# Substitutions in a minibinder against a phosphoribosyl-ATP pyrophosphohydrolase family protein

The target is a phosphoribosyl-ATP pyrophosphohydrolase family protein from Gammaproteobacteria.

Target sequence: MNTNNPITAIIDWFKKAKPQPSIKNIFTQLGCHFEEISEMLDTIPECEVMASEMNDAAIDLKTLDIDVYGEQMENTISAIDKVELLDSLCDQIVTALGVGYDLGFDMEGALWEVIKSNYSKFDDDGNPIFDENMKISKSNNYFKPNLEKYI

Starting binder: NEAKIREKLAILEILREQLRKVRKLLRKFEKELEDFLNNPDDFNEAYLEFLREQIERLYFQIQRVKARIRFVKEAIRELRREDDDDDDDDDR

Folding the sequences together gives this model.
């Protein structure tokens, strides 16, 4: 990891992990994003059922059967208003930072800890390790992020 | 088909774990509703409606997850039928 820019570090990670993202990768990544929203909702006691419902949506997106729905998935991607999607994704990043800022979190420090944890999945040469299904696996160097010092 | 079956079995485990989690959450809310109704001096109509709504949503969610599980199970059966060149529809 050879940058002081956390956005660059994250994008470089994805370039190594998914150099040619497939249409299935797009929907899987959307599902992963919904899963993180579900986890956020689960921290709020009144939102437990909403979190559970969001996790269903995450599972649906992560488990789409390309053999059955591949044409619909391609049509969906082609129909996306990409400018509106881009604007929304940027606003999600801004507002997530805003929530953390309002709560007094060290968001920059915490984000770097998460980035370093993600990079620890790679081997000693900084390369991804793939299992038999070509999915990212963890190296012997993997560590979970420790976020307690950033709250 | 062996790789496809292995992938669908992994999806089944994800769905089964989700079903277990949703059922656990349903039991939590059913217990909370029971406790709420057994304390009439603390009655709050808005909170009663909140609990009823949460329970109803969880029942619908359970039915949806069960339907996904049935669909994936049938897809696995179809793939195994193709591999074995057998028609399992006539047993058994």
């Amino acid at each position: 990891m050879n940058t002081n820019n956390p956005i660059t570090a994250i994008i470089d990670w994805f370039k190594k992990a998914k150099p040619q993202p497939s249409i299935k990768n797009i929907f899987t990544q959307l599902g992963c994003h919904f899963e993180e929203i579900s986890e956020m909702l689960d921290t709020i006691p009144e939102c437990e059922v909403m979190a559970s419902e969001m996790n269903d949506a995450a599972i649906d997106l992560k488990t789409l059967d390309i053999d059955v729905y591949g044409e619909q998935m391609e049509n969906t991607i082609s129909a996306i208003d990409k400018v509106e999607l881009l604007d929304s994704l940027c606003d999600q990043i801004v507002t997530a930072l805003g929530v953390g800022y309002d709560l007094g979190f060290d968001m920059e420090g915490a984000l770097w800890e998460v980035i370093k944890s993600n990079y620890s999945k790679f081997d000693d040469d900084g390369n991804p390790i793939f299992d038999e299904n070509m999915k990212i696996s963890k190296s012997n160097n993997y560590f979970k992020p420790n976020l307690e010092k950033y709250i | 088909n062996e790789a496809k079956i292995r992938e669908k079995l992994a999806i089944l485990e994800i769905l089964r774990e989700q079903l277990r989690k949703v059922r656990k959450l349903l039991r939590k809310f059913e217990k909370e509703l029971e406790d709420f109704l057994n304390n009439p001096d603390d009655f709050n109509e808005a909170y009663l409606e909140f609990l009823r709504e949460q329970i109803e949503r969880l029942y619908f969610q359970i039915q949806r997850v069960k339907a996904r599980i049935r669909f994936v199970k049938e897809a696995i059966r179809e793939l195994r039928r193709e591999d074995d060149d057998d028609d399992d529809d006539d047993d058994r």

All structures here are predicted, and the binding outcomes are computed from them rather than measured.

## 1. L15Y+R64K

On the binder's first helix, L15 grazes target I59, while R64 on the second forms salt bridges with target D56 and D60. The mutation is predicted to compromise affinity, so the starting design remains the parent, meaning the best design so far. Y15 lies against I59 and hydrogen-bonds to T63, but K64 holds only D56. Lysine may span these aspartates less well than arginine's broad guanidinium.

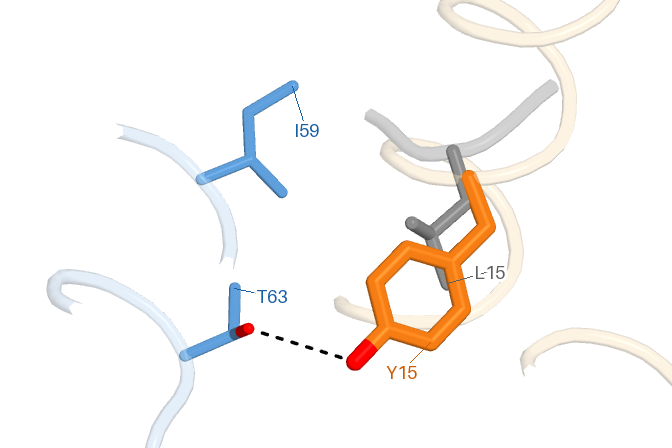
L15Y beside target I59 and T63, with the old side chain gray, the new one orange and target residues blue. Only one of the repeated predictions is pictured each time, with dashes for its possible hydrogen bonds; a bond that most other predictions lack is treated as absent in the text.

## 2. Q18T+Q61K

Both binder glutamines hydrogen-bond to target S52 and D56, and Q18 also reaches N55 and I59. According to the model, replacing them sharply decreases binding. The mutant cannot be placed reliably on the target, perhaps because a central hydrogen-bond network is disrupted from both helices at once.

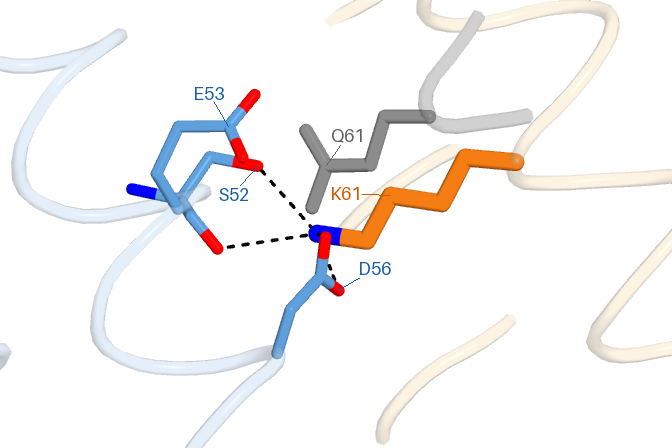
Q61K with target S52, E53 and D56.

## 3. L15R+Y47R

Binder L15 only brushes target I59, and Y47, on the second helix, has no lasting contact. Predicted binding moves upward, and this mutant becomes the parent. R15 lays its aliphatic stem against I59 and bridges to D56 and D60, while R47 pairs with target E46. Positive charge on an acidic surface seems to outweigh some lost glutamine hydrogen bonds.

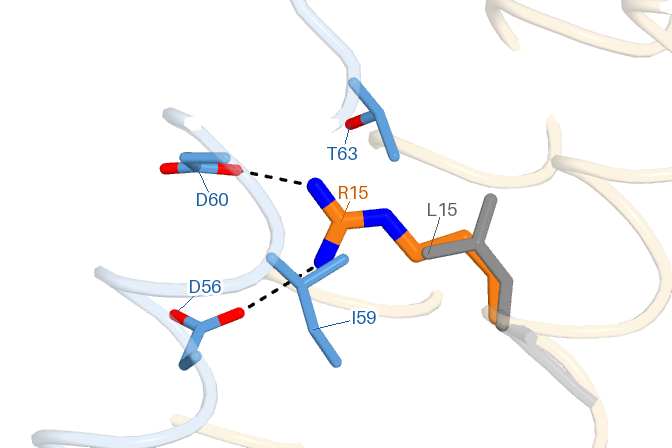
L15R with target D56, I59, D60 and T63.

## 4. V22D+L58F

Binder V22 sits at the edge of target S52, and L58 rests against target V49. The mutation severely compromises predicted affinity. D22 hydrogen-bonds to S52 and F58 touches E48 and V49, but binder L25 and F29 lose V49, and Q18 loses I59. The ring may prop the surfaces apart, and an added carboxylate is probably unwelcome too.

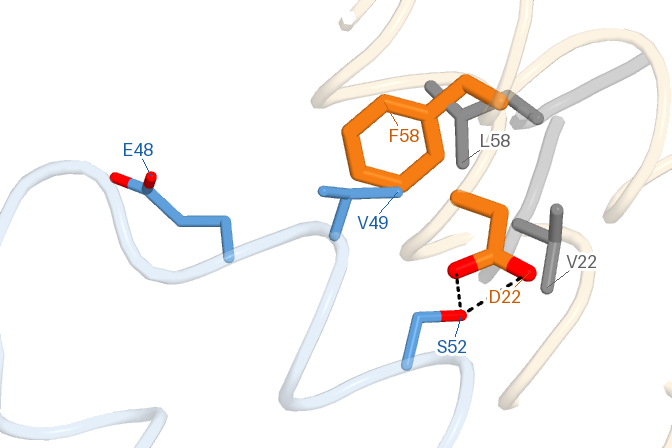
L58F and V22D with target E48, V49 and S52.

## 5. L25F+F71V

Binder L25 contacts target E48 and V49, while F71, late in the second helix, skims target Y69. In the model, the pair decreases binding. F25 trades V49 for S52, and V71 falls short of the target. Either loss of hydrophobic contact could be responsible.

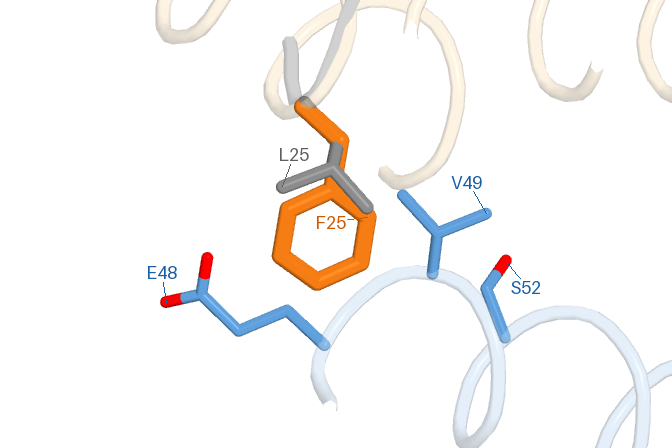
L25F with target E48, V49 and S52.

## 6. K4E+F50M

Near the binder's N terminus, K4 lightly touches target D67, and on the second helix F50 leans against target E46. Predicted binding shows no real shift, and the parent stays. E4 sits near the like charges of D65 and D67, M50 makes no stable contact, and binder R47 loses E46. These peripheral contacts apparently contribute little.

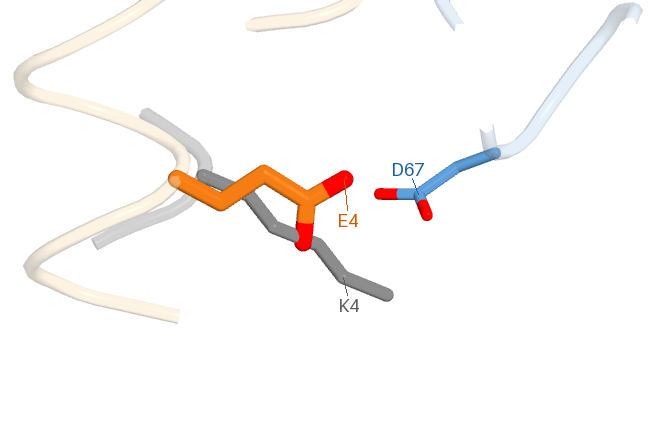
K4E beside target D67.

## 7. R47K+Q54L

Binder R47 pairs with target E46, and Q54 lies against target V49. The mutation is expected to spare affinity, and the parent is retained. L54 keeps the V49 contact, while K47 lets go of E46. That bridge again looks dispensable, suggesting that R15 supplied most of the gain in mutant 3.

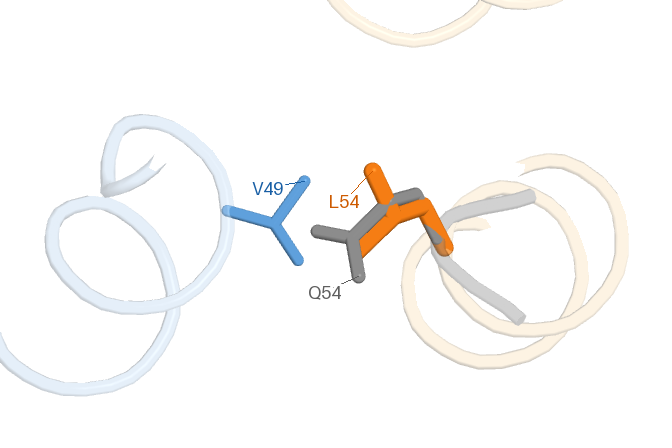
Q54L beside target V49.

## 8. R15H+Q54L

Binder R15 engages target D56, D60 and I59, and Q54 touches V49. The model has these substitutions decreasing binding. H15 only grazes I59 and T63, and binder R64 loses D60, although the glutamines regain some hydrogen bonds. Since Q54L was tolerated in mutant 7, the likely cause is histidine, which is shorter than arginine and mostly uncharged.

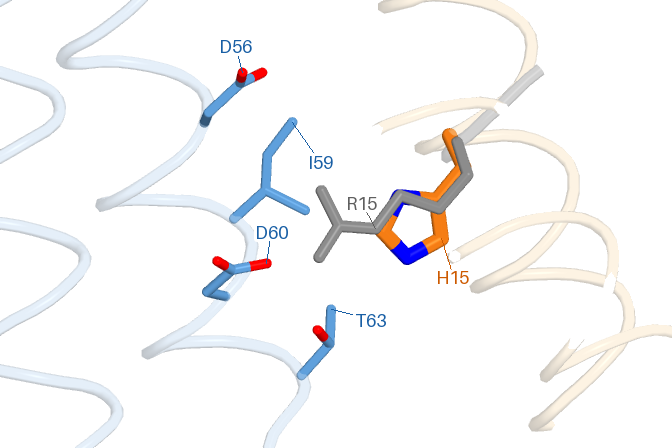
R15H with target D56, I59, D60 and T63.

## 9. K28L+R68E

Binder K28 forms a salt bridge with target E48, as R68 does with D60. Predicted binding goes steeply downward, and no dependable complex emerges. Both positive charges are gone, and a glutamate facing D60 would plausibly turn attraction into repulsion.

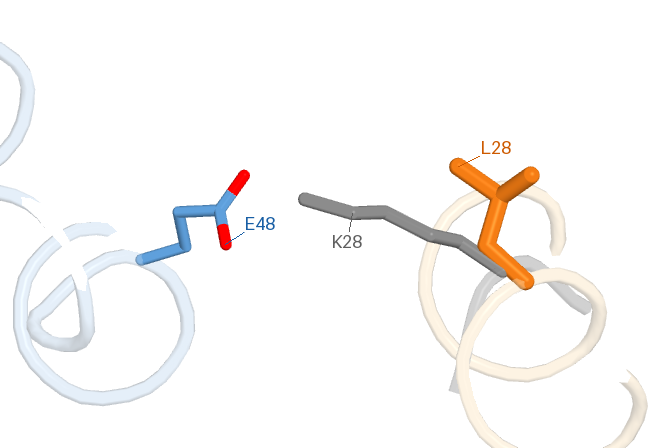
K28L near target E48, with the mutant superimposed on the parent's pose.

## 10. L58F+Q61P

Binder L58 touches target V49, and Q61, one turn along, hydrogen-bonds to S52. The mutation is predicted to compromise affinity heavily. F58 still meets V49, but P61 merely brushes D56. Binder R15 and R64 both lose D56, though R15 picks up T63. Proline removes the side-chain amide and probably distorts the helix, while F58 remains suspect from mutant 4.

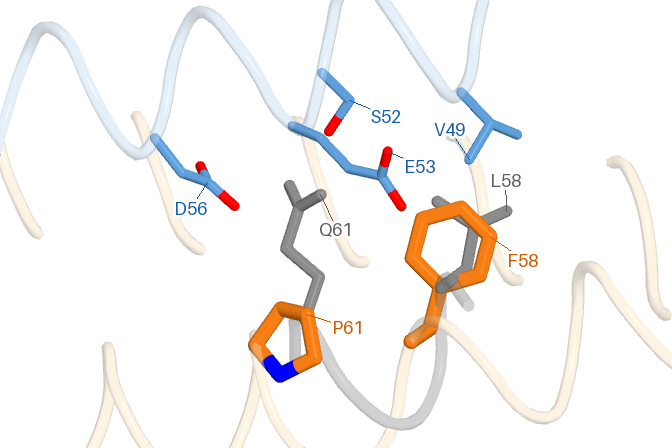
Q61P and L58F with target V49, S52, E53 and D56.

## 11. K4Y+L58W

Binder K4 has marginal contact with target D67, and L58 sits against V49. According to the model, binding decreases greatly, with no trustworthy docking arrangement. Position 4 tolerated charge reversal, so I suspect the tryptophan. Every aromatic mutant at 58 has fared badly, consistent with limited room, though each carried another substitution.

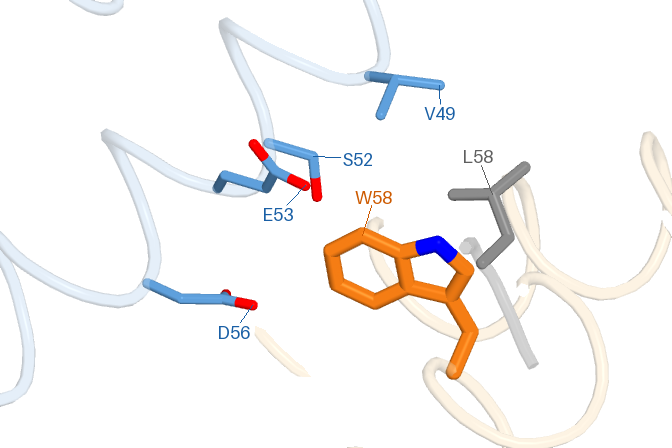
L58W with target V49, S52, E53 and D56.

## 12. Q18E+R68L

Binder Q18 hydrogen-bonds to target D56 and contacts I59, while R68 pairs with D60. The computed effect on binding is strongly downward, and the mutant finds no convincing position. Glutamate would put negative charge beside D56, and leucine cannot pair with D60, so either could be to blame.

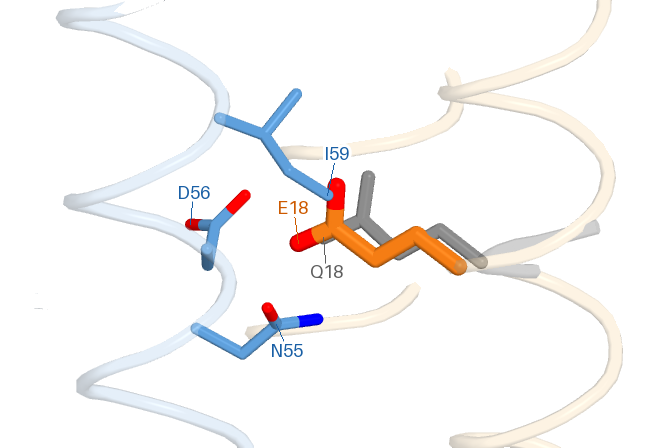
Q18E near target N55, D56 and I59, with the mutant superimposed on the parent's pose.

## 13. F50Y+R68Y

Binder F50 rests against target E46, and R68 bridges to D60. The mutation compromises predicted affinity. Y50 hydrogen-bonds to the side chain and backbone of E46, but Y68 hardly reaches D60. All the mutants lacking R68 have scored below their parent, which suggests that its salt bridge matters.

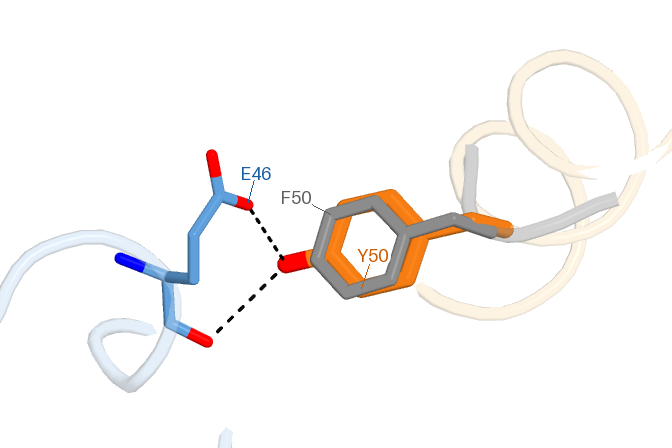
F50Y beside target E46.

## 14. F29W+E32K

Toward the end of the first helix, binder F29 contacts target V49, and E32 has no regular partner. In the model, these substitutions increase binding, and the mutant becomes the parent. W29 keeps V49, extends over E46 and hydrogen-bonds to E48, while K32 bridges to E46. The larger, hydrogen-bonding ring and the charge reversal both seem suited to this acidic end, and their contributions cannot be separated.

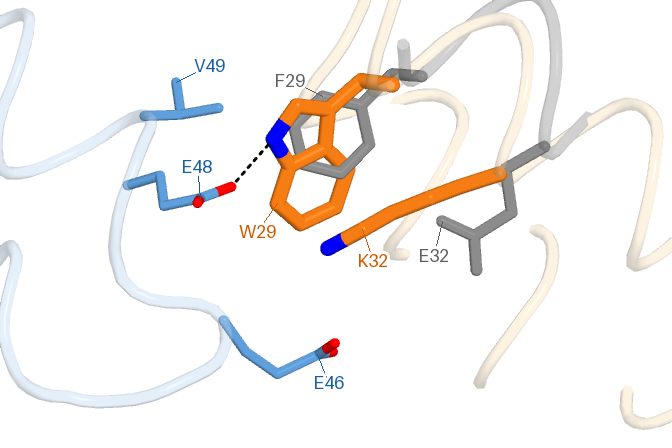
F29W and E32K with target E46, E48 and V49.

## 15. I11L+R57S

Binder I11 lies against target T63, and R57 pairs with target E53. Predicted binding stays level, so the parent stands. L11 keeps T63, whereas S57 gives up E53 and just grazes V49. Binder R64 also loses D60, but closer contact of K28 and W29 with E48 and a hydrogen bond from Q61 to the V49 backbone may compensate.

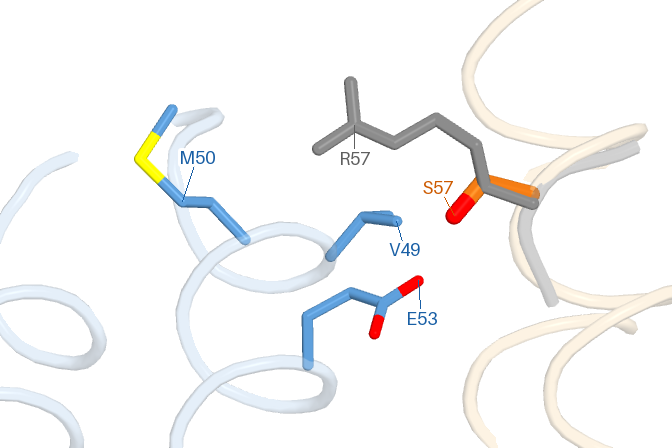
R57S with target V49, M50 and E53.

## 16. K28I+L58A

Binder K28 bridges to target E48, and L58 contacts V49. The mutation is predicted to spare affinity, and the parent is kept. I28 leaves the target, A58 scarcely reaches V49, and W29 loses its hydrogen bond. The contacts do not explain this tolerance. Still, position 58 seems to accept shrinking better than enlargement, and R68E looks the likelier culprit in mutant 9.

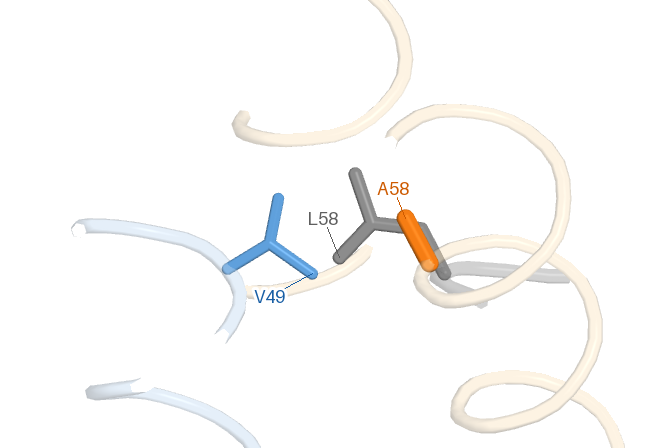
L58A beside target V49.

## 17. I11V+A75L

Binder I11 touches target T63, while A75, late in the second helix, makes no persistent contact. According to the model, the pair increases binding, giving a new parent. V11 retains T63, L75 reaches target V68, and binder F71 settles against V68 and Y69. The extended hydrophobic patch probably explains the gain, though the smaller valine may help it close.

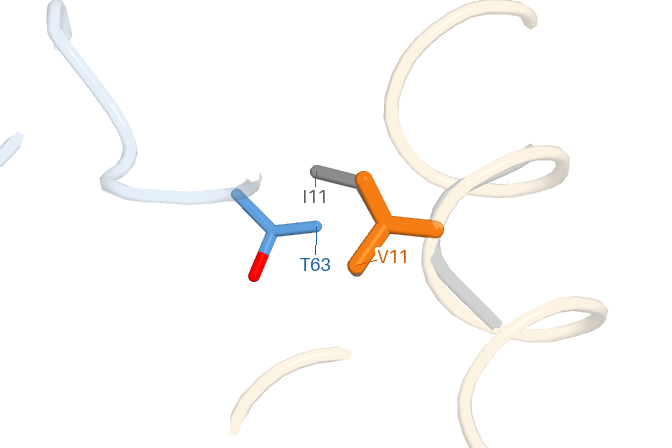
I11V beside target T63.

## 18. K8R+Q54M

Binder K8 bridges to D65 and D67 of the target, and Q54 contacts V49. Predicted binding is essentially unmoved, and the parent stays. R8 and M54 keep the same partners, as expected when charge and reach are roughly conserved. Binder K4 gains a bridge to D67, perhaps offsetting lost contacts at F50 and F71.

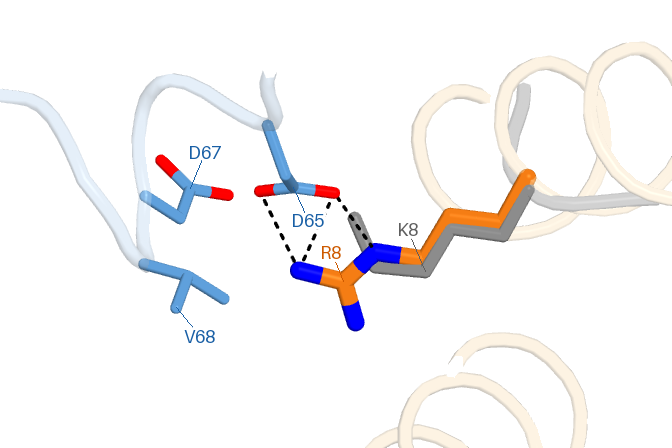
K8R with target D65, D67 and V68.

## The best design and what the target wants

Mutant 17 is the best overall, carrying I11V+L15R+F29W+E32K+Y47R+A75L. Its interface is modelled with confidence, and its predicted binding is far better than the starting design's.

Final binder: NEAKIREKLAVLEIRREQLRKVRKLLRKWEKKLEDFLNNPDDFNEARLEFLREQIERLYFQIQRVKARIRFVKELIRELRREDDDDDDDDDR

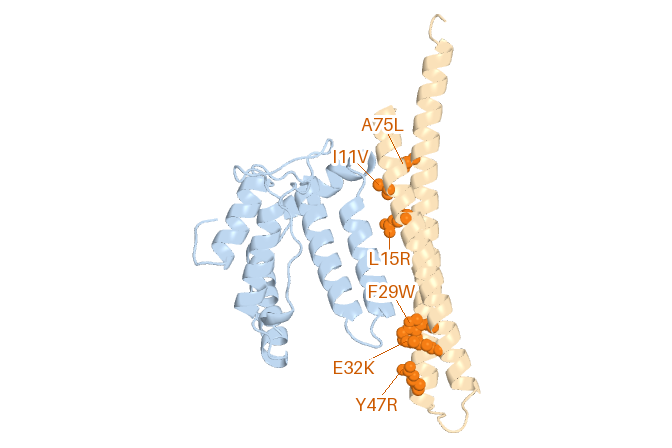
The final complex, with the target pale blue, the binder pale orange and the side chains that differ from the start as orange spheres.

The predictions favor a positively charged binder face with well-fitted hydrophobic contacts. At its center, binder R15, R64 and R68 provide long cationic side chains for target D56 and D60, while Q18 and Q61 offer neutral amides to D56 and S52. At one end, W29 and K32 together suit target E46, E48 and V49, with leucine at 25 alongside. At the other, F71 and L75 cover the target's V68 and Y69 patch, and a small or medium aliphatic residue at 11 meets T63. Binder positions 4, 28, 47, 50, 54 and 57 appear more forgiving.

The predictions argue against aromatics at 58, proline at 61, acidic residues at 18, 22 or 68, and removal of the central arginines. Because the substitutions came in pairs, each of these preferences remains an inference.